Questions and Answers on a Two-Helix Binder for a Bacterial Transducer Domain

One arginine stands out at this site, a positive charge on a surface built largely of alanine, leucine and valine. It belongs to a methyl-accepting transducer domain-containing protein from Bacteria; the sequence shown may be one domain of it.

Target sequence: MLISDSVGRVENGTTLVAEAGTVIDEVVVAVKHVTDIMGEISAASAEQSSGIEQVNQAVNQMDEVTQQNAALVEEAAAAALSLEEQATLLRDAVASFRTT

Starting binder sequence: RHFIERQLRRVEELRREVRELIRNIEREIEELRRIGGEEGIIRRNERELRALRFILRRLDRIEAELFEMMAALS

Modelled complex:
């Protein structure tokens, strides 16, 4: 009687787990890329002390990194939501099991 | 039990990446202020920091909930 309901919840939890894992993997790769870019900006700044063109390049690079950061924030929020939904599903499943 | 432990590992992995992103954004703000960058870009980065710190608080709550579930199953 509750078997089909429990199977449906397990399948939803499995899908949420896979989605969270994929998003987290994407965040890990993207954060590494941003980290590498910030290192390049820091090194370039240390090697060269002036120049309007160099300042423009640094500003352009930082604007691009800022856009990448916004996307990473959205992905991290999605991963956190997926983890929260999994915790809720597990709590509901435990509560449903006790009711019987 | 293994499912809850797997979720705890995922929470810790995401927390680590969020903290690193926070450090990167803090570094970016420092560079923007040093070179006289536009205040609009700095404000966008500050909003991103607030969102990431909020995400860290959510992860802490999720972790606590998972630990409670694990304790209840022991």
């Amino acid at each position: 009687m509750l078997i089909s309901d429990s199977v449906g919840r397990v399948e939803n939890g499995t899908t949420l787990v896979a989605e969270a894992g994929t998003v987290i993997d994407e965040v890990v790769v993207a954060v590494k890329h941003v980290t590498d870019i910030m290192g390049e900006i820091s090194a370039a700044s240390a090697e060269q002390s002036s120049g309007i063109e160099q300042v423009n390049q640094a500003v352009n690079q930082m604007d691009e990194v800022t856009q990448q950061n916004a996307a990473l924030v959205e992905e991290a929020a999605a991963a956190a939501l997926s983890l929260e939904e999994q915790a809720t599903l597990l709590r509901d499943a435990v509560a449903s099991f006790r009711t019987t | 039990r293994h499912f809850i432990e797997r979720q705890l590992r995922r929470v810790e992995e995401l927390r680590r990446e969020v903290r690193e992103l926070i450090r990167n954004i803090e570094r970016e703000i420092e560079e923007l202020r040093r070179i006289g960058g536009e205040e609009g870009i700095i404000r966008r980065n500050e909003r991103e920091l607030r969102a990431l710190r909020f995400i860290l608080r959510r992860l802490d709550r999720i972790e606590a909930e998972l630990f409670e579930m694990m304790a209840a199953l022991s």

That arginine is the target's Arg91, and in the starting model the binder's Glu65 forms a salt bridge with it. The binder is a 74-residue minibinder whose two helices both lie on the target's helices. Helix 1 sets Leu14 on the target's Ala76, Ala79 and Ala80, while helix 2 pairs Arg44 with Asp63 and Arg58 with Glu84. Structures and outcomes alike are computed, each effect being read from how a predicted complex compares with the running best; nothing here was measured. Trials run in order, and only a substitution said to be carried forward stays in the design.

Trial 1. I'm sorry to bother you, but could you say whether p.Leu21Ala + p.Arg34Leu is a favourable change for binding the target? Result: No, unfavourable; the pair is predicted to bind worse than the running best, still the starting design, which stays. On helix 1, Leu21 packs on the target's Leu72, while Arg34 makes only slight contact with Ser45. The model places neither new side chain reliably. Alanine's smaller nonpolar surface may be part of the cost, but the two effects cannot be separated.

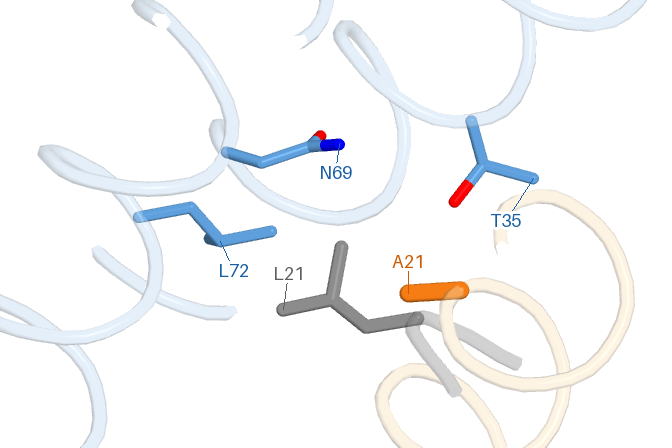
Close-up of p.Leu21Ala, with the old side chain gray, the new one orange and the target's Thr35, Asn69 and Leu72 blue. Here and below, any dashes link polar atoms that lie close in one sampled model; a bond that most other predictions lack is treated as absent in the text.

Trial 2. Is binding better after p.Asn24Gln + p.Leu52Met + p.Glu65Asp, or not? Result: Not. It's predicted to be worse, and the running best stays. Asn24 on helix 1 hydrogen-bonds to the target's Thr35; on helix 2, Leu52 packs on Val73 and Glu65 pairs with Arg91. All three replacements are chemically similar but differ in size, which may upset the fit. Their modelled positions are too uncertain to show which one matters.

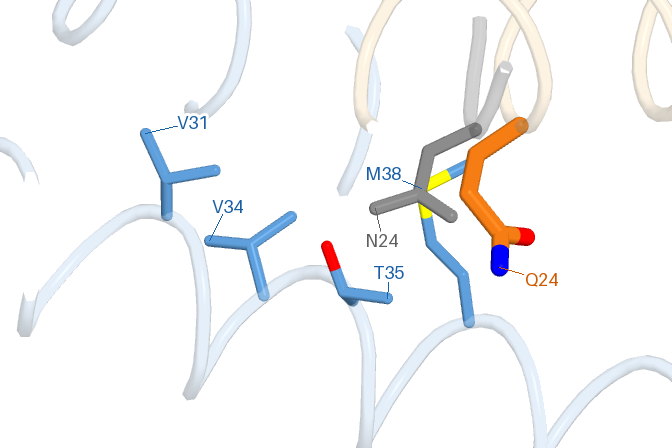
Close-up of p.Asn24Gln beside the target's Val31, Val34, Thr35 and Met38.

Trial 3. Does p.Asn24Leu + p.Ile35Met + p.Ala51Trp sacrifice binding strength? Result: Yes, strength is predicted to be sacrificed, and the running best is kept. Asn24 hydrogen-bonds to the target's Thr35, Ile35 near the end of helix 1 packs on Val59, and Ala51 on helix 2 only grazes Val73. None of the new side chains has a dependable position. Leucine's side chain cannot hydrogen-bond to Thr35, a plausible loss, though the other two changes may contribute.

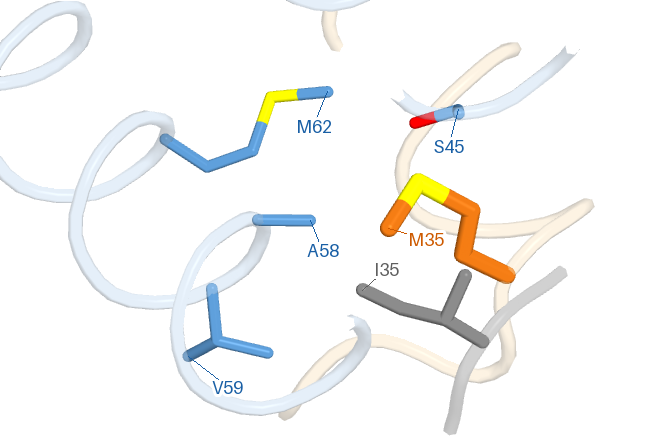
Close-up of p.Ile35Met beside the target's Ser45, Ala58, Val59 and Met62.

Trial 4. Is p.Glu17Ala tolerated without loss of affinity? Result: Yes, and affinity is even predicted to improve, so this substitution is carried forward as the new running best. Glu17, on helix 1, rests against the target's Val28, and alanine keeps that contact. Elsewhere, the binder's Arg10 gains packing on Gly21. A likely reason is that a small nonpolar side chain suits valine better than a charged one.

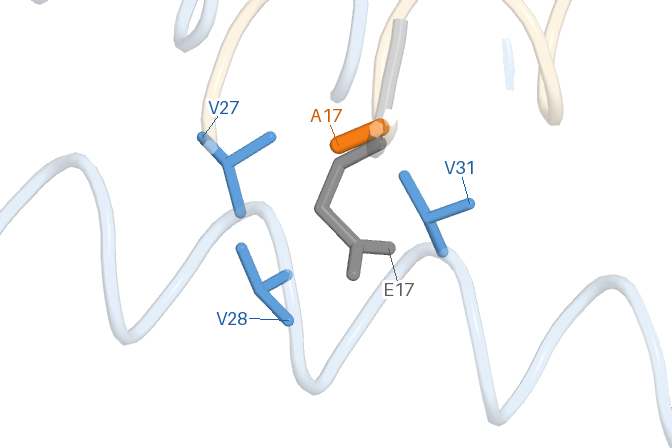
Close-up of p.Glu17Ala beside the target's Val27, Val28 and Val31.

Trial 5. Could you kindly say whether p.Ala51Thr is a favourable change for binding the target? Result: No, unfavourable; binding is predicted to be worse, and the running best stays. On helix 2, Ala51 makes only marginal contact with the target's Val73, whereas threonine packs on it. Yet the binder's Ile41 loses its packing on Asp63, and Asn45 loses its packing on Thr66. The bulkier side chain may disturb these neighbours by more than its own contact repays.

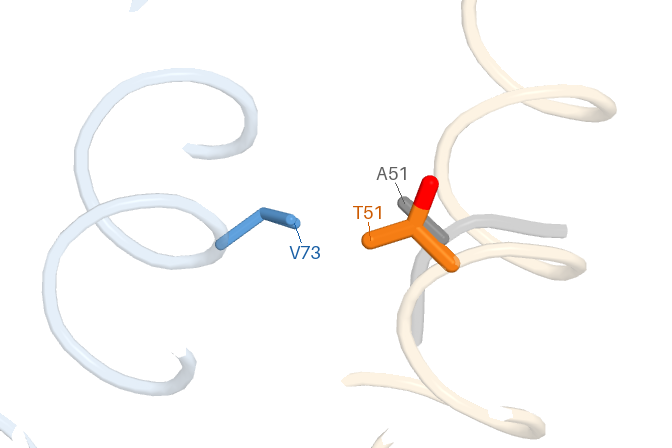
Close-up of p.Ala51Thr beside the target's Val73.

Trial 6. Is binding better after p.Glu28Asn, or not? Result: Not better; it is predicted to be about unchanged, and the running best stays. Glu28, on helix 1, packs on the target's Met38 and Met62 and hydrogen-bonds to Thr66 and Asn69. Asparagine keeps all of this except the Asn69 hydrogen bond. The binder's Leu21 gains packing on Asn69, while its Asn24 loses packing on Val34. Asparagine is shorter but still polar, which may explain why so much survives.

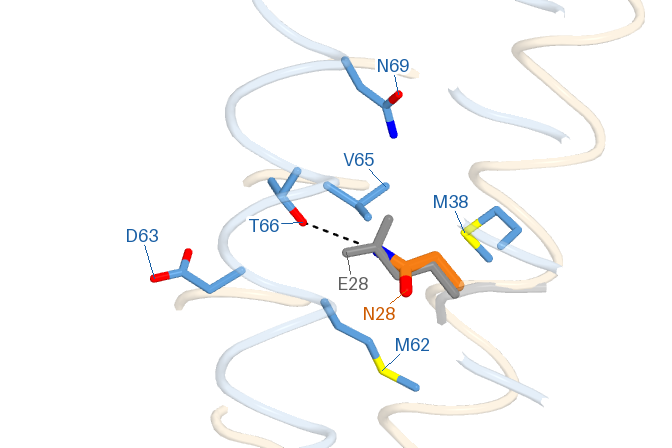
Close-up of p.Glu28Asn beside the target's Met38, Met62, Asp63, Val65, Thr66 and Asn69.

Trial 7. Does p.Gln7Phe + p.Glu28Trp sacrifice binding strength? Result: Yes, a large loss of strength is predicted, and the running best stays. Both positions are on helix 1. Gln7 packs on the target's Val17 and Gln86 and hydrogen-bonds to the latter; Glu28 has its contacts with Met38, Met62, Thr66 and Asn69. The model settles on no credible position for either ring. Bulky aromatic groups may be poor substitutes for these polar side chains, but the trial cannot divide the blame.

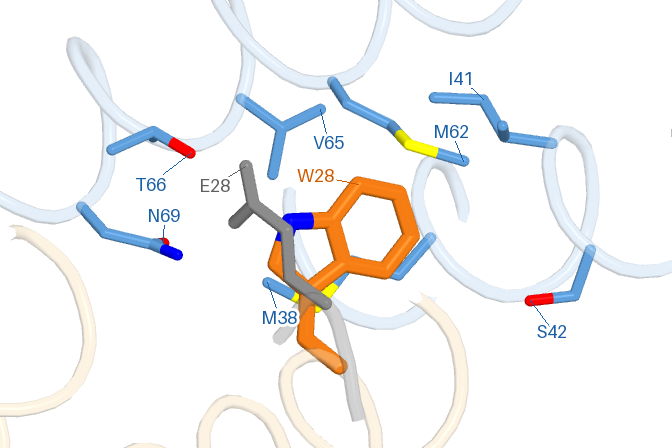
Close-up of p.Glu28Trp beside the target's Met38, Ile41, Ser42, Met62, Val65, Thr66 and Asn69.

Trial 8. Is p.Phe3Pro + p.Met69Ile tolerated without loss of affinity? Result: Yes, and affinity is even predicted to improve; both substitutions are carried forward in a new running best. Near the start of helix 1, Phe3 packs on the target's Leu90, which proline hardly reaches. On helix 2, Met69 packs on Ala87, Leu90 and Arg91; isoleucine keeps the last two and exchanges Ala87 for Val94. The binder's Leu66 now covers Ala87, though Arg44 loses packing on Thr66. Isoleucine's nonpolar match with Val94 may help, but the pair shares the credit.

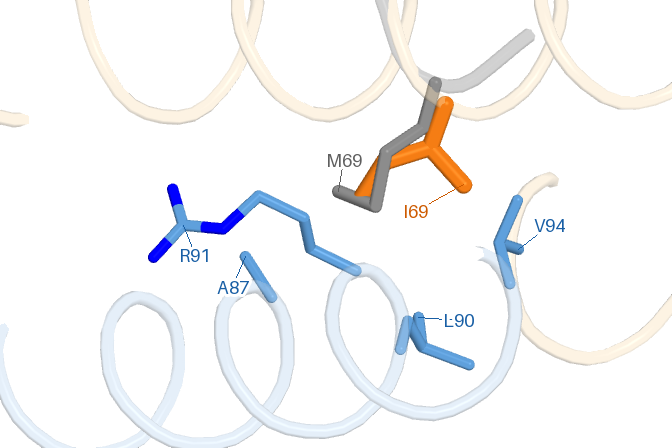
Close-up of p.Met69Ile beside the target's Ala87, Leu90, Arg91 and Val94.

Trial 9. May I ask whether p.Gln7Trp + p.Ile25Gln is a favourable change for binding the target? Result: No, unfavourable; binding is predicted to be far worse, and the running best stays. On helix 1, Gln7 packs on the target's Gln86 and Ile25 on Asn69. Neither replacement has a modelled position worth trusting, so the contacts cannot explain the drop. Tryptophan's bulk at position 7 is one possible cause.

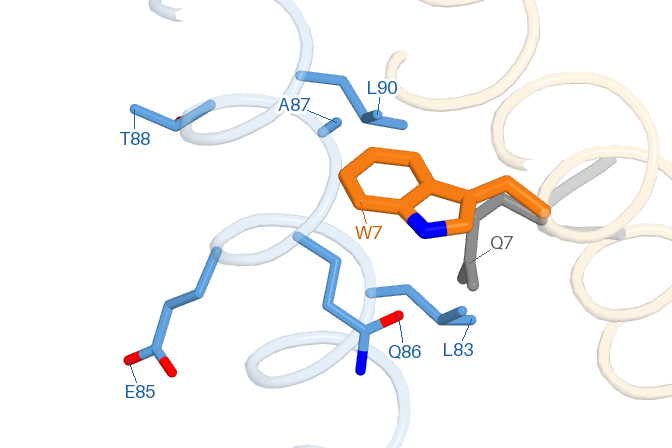
Close-up of p.Gln7Trp, the variant laid onto the earlier design's pose, beside the target's Leu83, Glu85, Gln86, Ala87, Thr88 and Leu90.

Trial 10. Is binding better after p.Leu21Ile + p.Leu59Met + p.Glu65Gln, or not? Result: Not. It's predicted to be far worse, and the running best stays. Ile21 on helix 1 still packs on the target's Val31 and Leu72. On helix 2, Met59 packs on Ala80, which leucine only brushes. Gln65 keeps Ala87 but loses both packing and salt bridge with Arg91. Elsewhere, the binder's Arg44 gains Thr66 and Ala17 loses Val28. Glutamine's missing charge is a likely contributor, not an isolated cause.

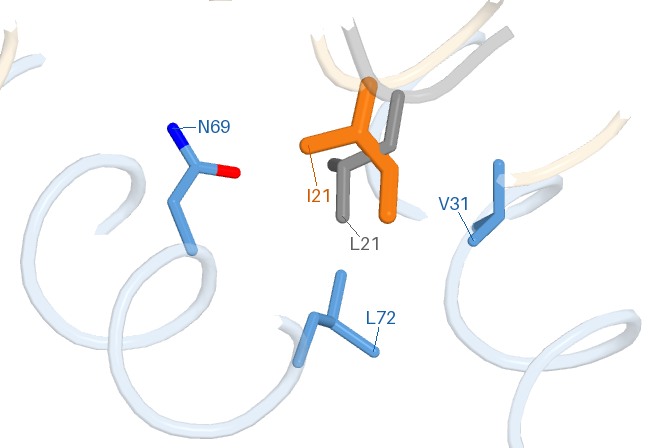
Close-up of p.Leu21Ile beside the target's Val31, Asn69 and Leu72.

Trial 11. Does p.Glu20Asp + p.Glu28Leu + p.Leu59Phe sacrifice binding strength? Result: Yes, a large loss is predicted, and the running best stays. On helix 1, Glu20 packs on the target's Val31 and hydrogen-bonds to Thr35; aspartate loses the bond and nearly all the packing. Leu28 keeps Met38 and Met62 but not the hydrogen bonds to Thr66 and Asn69, as expected of a nonpolar side chain. On helix 2, Phe59 gains packing on Ala80, while Arg44 loses its salt bridge with Asp63. The three effects remain entangled.

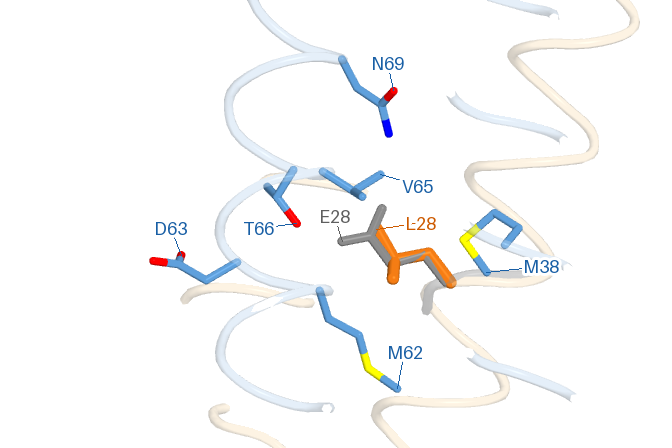
Close-up of p.Glu28Leu beside the target's Met38, Met62, Asp63, Val65, Thr66 and Asn69.

Trial 12. Is p.Glu28Pro + p.Leu59Arg tolerated without loss of affinity? Result: No, a large loss of affinity is predicted, and the running best stays. Glu28 packs on the target's Met38 and Met62 and hydrogen-bonds to Thr66 and Asn69; Leu59, on helix 2, only skims Ala80 and Leu83. The model is unsure where either new side chain goes. Proline commonly disrupts a helix when placed well inside one, a plausible reason here, though arginine may also contribute.

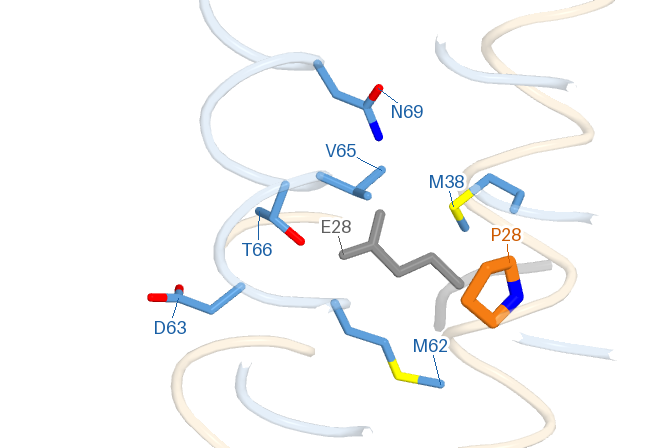
Close-up of p.Glu28Pro beside the target's Met38, Met62, Asp63, Val65, Thr66 and Asn69.

Trial 13. Would you say that p.Glu20Ala + p.Ile41Phe is a favourable change for binding the target? Result: No, unfavourable; binding is predicted to be worse, and the running best stays. Ala20 loses the hydrogen bond to the target's Thr35 and most contact with Val31. At the start of helix 2, Ile41 packs on Asp63, but phenylalanine finds no lasting contact. Nearby, the binder's Arg44 loses its salt bridge with Asp63, and Asn45 its contacts with Thr66. Alanine's inability to hydrogen-bond through its side chain probably accounts for only part of this.

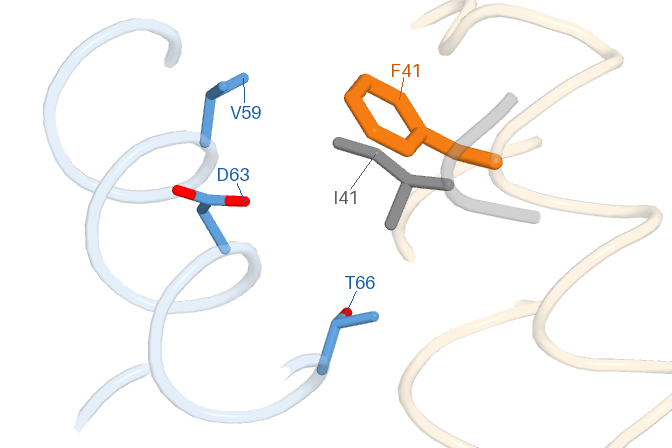
Close-up of p.Ile41Phe beside the target's Val59, Asp63 and Thr66.

Trial 14. Is binding better after p.Leu21Ser + p.Ile55Val, or not? Result: Not. It's predicted to be far worse, and the running best stays. On helix 1, Leu21 packs on the target's Val31 and Leu72; serine retains only a faint touch on Leu72. On helix 2, Val55 keeps Ala77 but loses Ala76, and the binder's Ile41 loses Asp63. A small polar serine is probably a poor match for two nonpolar residues, though valine's share is unknown.

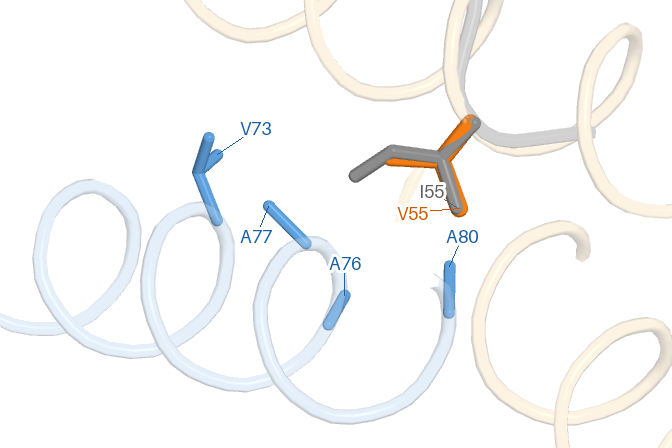
Close-up of p.Ile55Val beside the target's Val73, Ala76, Ala77 and Ala80.

Trial 15. Does p.Pro3Arg + p.Leu14Tyr + p.Ala17Ile sacrifice binding strength? Result: Yes, a large loss is predicted, and the running best stays. All three positions are on helix 1. Pro3 scarcely meets the target's Leu90, Leu14 packs on Ile24, Ala76, Ala79 and Ala80, and Ala17 packs on Val28. The replacements have no reliable modelled positions. Added bulk at positions 14 and 17 may fit poorly, but this remains a guess.

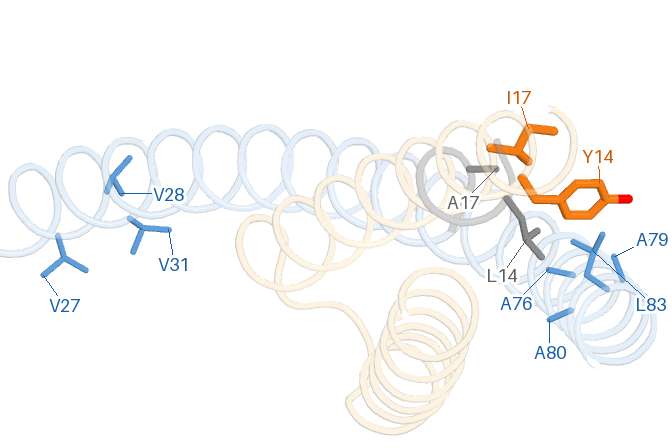
Close-up of p.Leu14Tyr and p.Ala17Ile beside the target's Val27, Val28, Val31, Ala76, Ala79, Ala80 and Leu83.

Trial 16. Is p.Glu38Gln + p.Ile41Met + p.Glu48Asp tolerated without loss of affinity? Result: Yes, and affinity is even predicted to improve; all three are carried forward in a new running best. In the loop, Gln38 packs on the target's Val59, where glutamate had no stable contact. On helix 2, Met41 adds Met62 and Thr66 to Asp63. Asp48 keeps its side chain's hydrogen bond to the backbone of Ala70 and its packing on Val73, but loses packing on Asn69 and Ala70. The binder's Asn45 gains a hydrogen bond to Asn69. Methionine's long nonpolar side chain may help, within a shared credit.

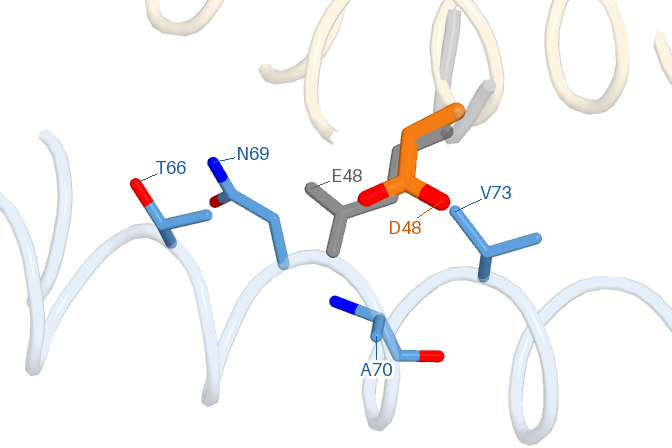
Close-up of p.Glu48Asp beside the target's Thr66, Asn69, Ala70 and Val73.

Trial 17. Can you tell me whether p.Arg34Glu + p.Leu52Glu + p.Glu65Asp is a favourable change for binding the target? Result: No, unfavourable; binding is predicted to be far worse, and the running best stays. Glu34 has no stable contact, Glu52 still packs on the target's Val73, and Asp65 keeps the salt bridge with Arg91. However, the binder's Asp48 loses its hydrogen bond to the backbone of Ala70, and Val11 loses Leu83. A charge at position 52, against nonpolar Val73, is a likely but unproven source of trouble.

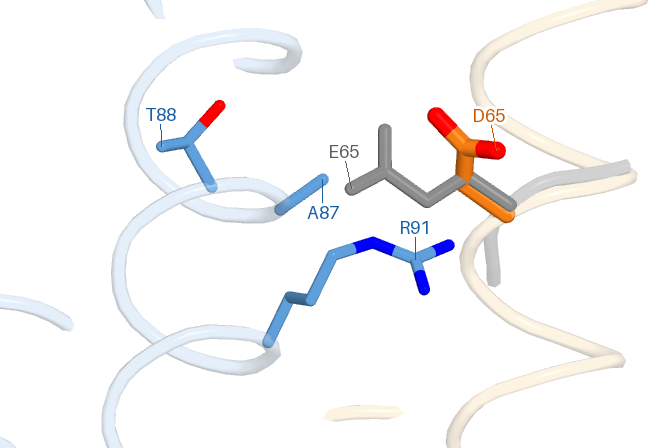
Close-up of p.Glu65Asp beside the target's Ala87, Thr88 and Arg91.

Trial 18. Is binding better after p.Arg27Glu, or not? Result: Not better; it is predicted to be about unchanged, and the running best stays. Arg27, on helix 1, has slight contact with the target's Met38, and glutamate has none that lasts. The binder's Gln7 gains a hydrogen bond to Gln86, while Val11 loses Leu83 and Glu28 loses Met38. With so little direct contact at stake, even reversing the charge appears to matter little.

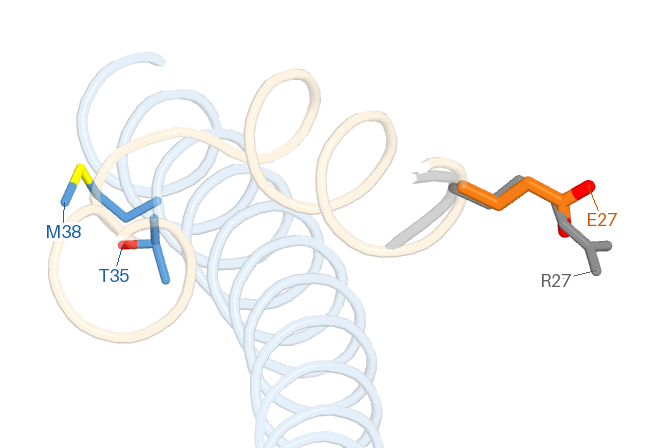
Close-up of p.Arg27Glu beside the target's Thr35 and Met38.

The overall best is the design formed in trial 16. It carries p.Phe3Pro + p.Glu17Ala + p.Glu38Gln + p.Ile41Met + p.Glu48Asp + p.Met69Ile and is predicted to bind far better than the starting design.

Final binder sequence: RHPIERQLRRVEELRRAVRELIRNIEREIEELRRIGGQEGMIRRNERDLRALRFILRRLDRIEAELFEIMAALS

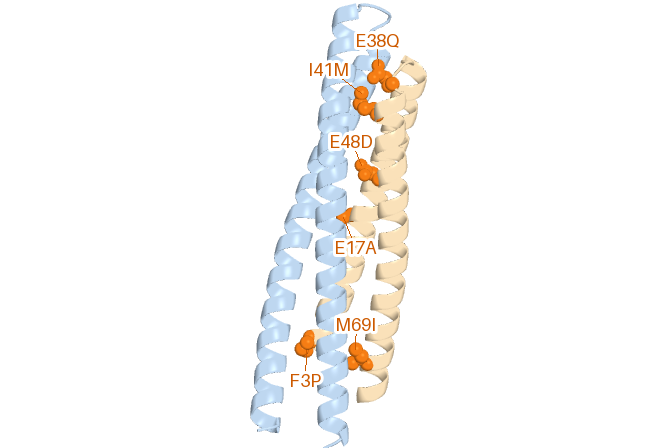
The whole final complex, with the target pale blue, the binder pale orange and the side chains that differ from the start shown as orange spheres.

What does this target want from a binder? The predictions favor nonpolar side chains along the middle of both helices: Leu14 on the target's alanines, Leu21 on Val31 and Leu72, Leu52 on Val73, and Ile55 on Ala76 and Ala77. Every replacement tried at these four positions sits in a losing combination, so keeping them is prudent, though none was tested alone. Position 17 favors small, uncharged alanine, the clearest single gain.

Around that core, polar partners matter. Glu20 and Asn24 serve Thr35, Arg44 pairs with Asp63, and Glu65 pairs with Arg91. Aspartate can keep that last bridge, but only losing combinations contained it. Position 28 accepts glutamate or asparagine about equally; leucine, tryptophan and proline there all came in losing groups. Methionine at 41 and isoleucine at 69 appear in winning combinations, with credit shared.

The predictions advise against threonine at position 51, and caution against aromatic groups at position 7 and charge at position 52. Position 27 seems to leave more freedom. Whether any of these designs really binds is unknown.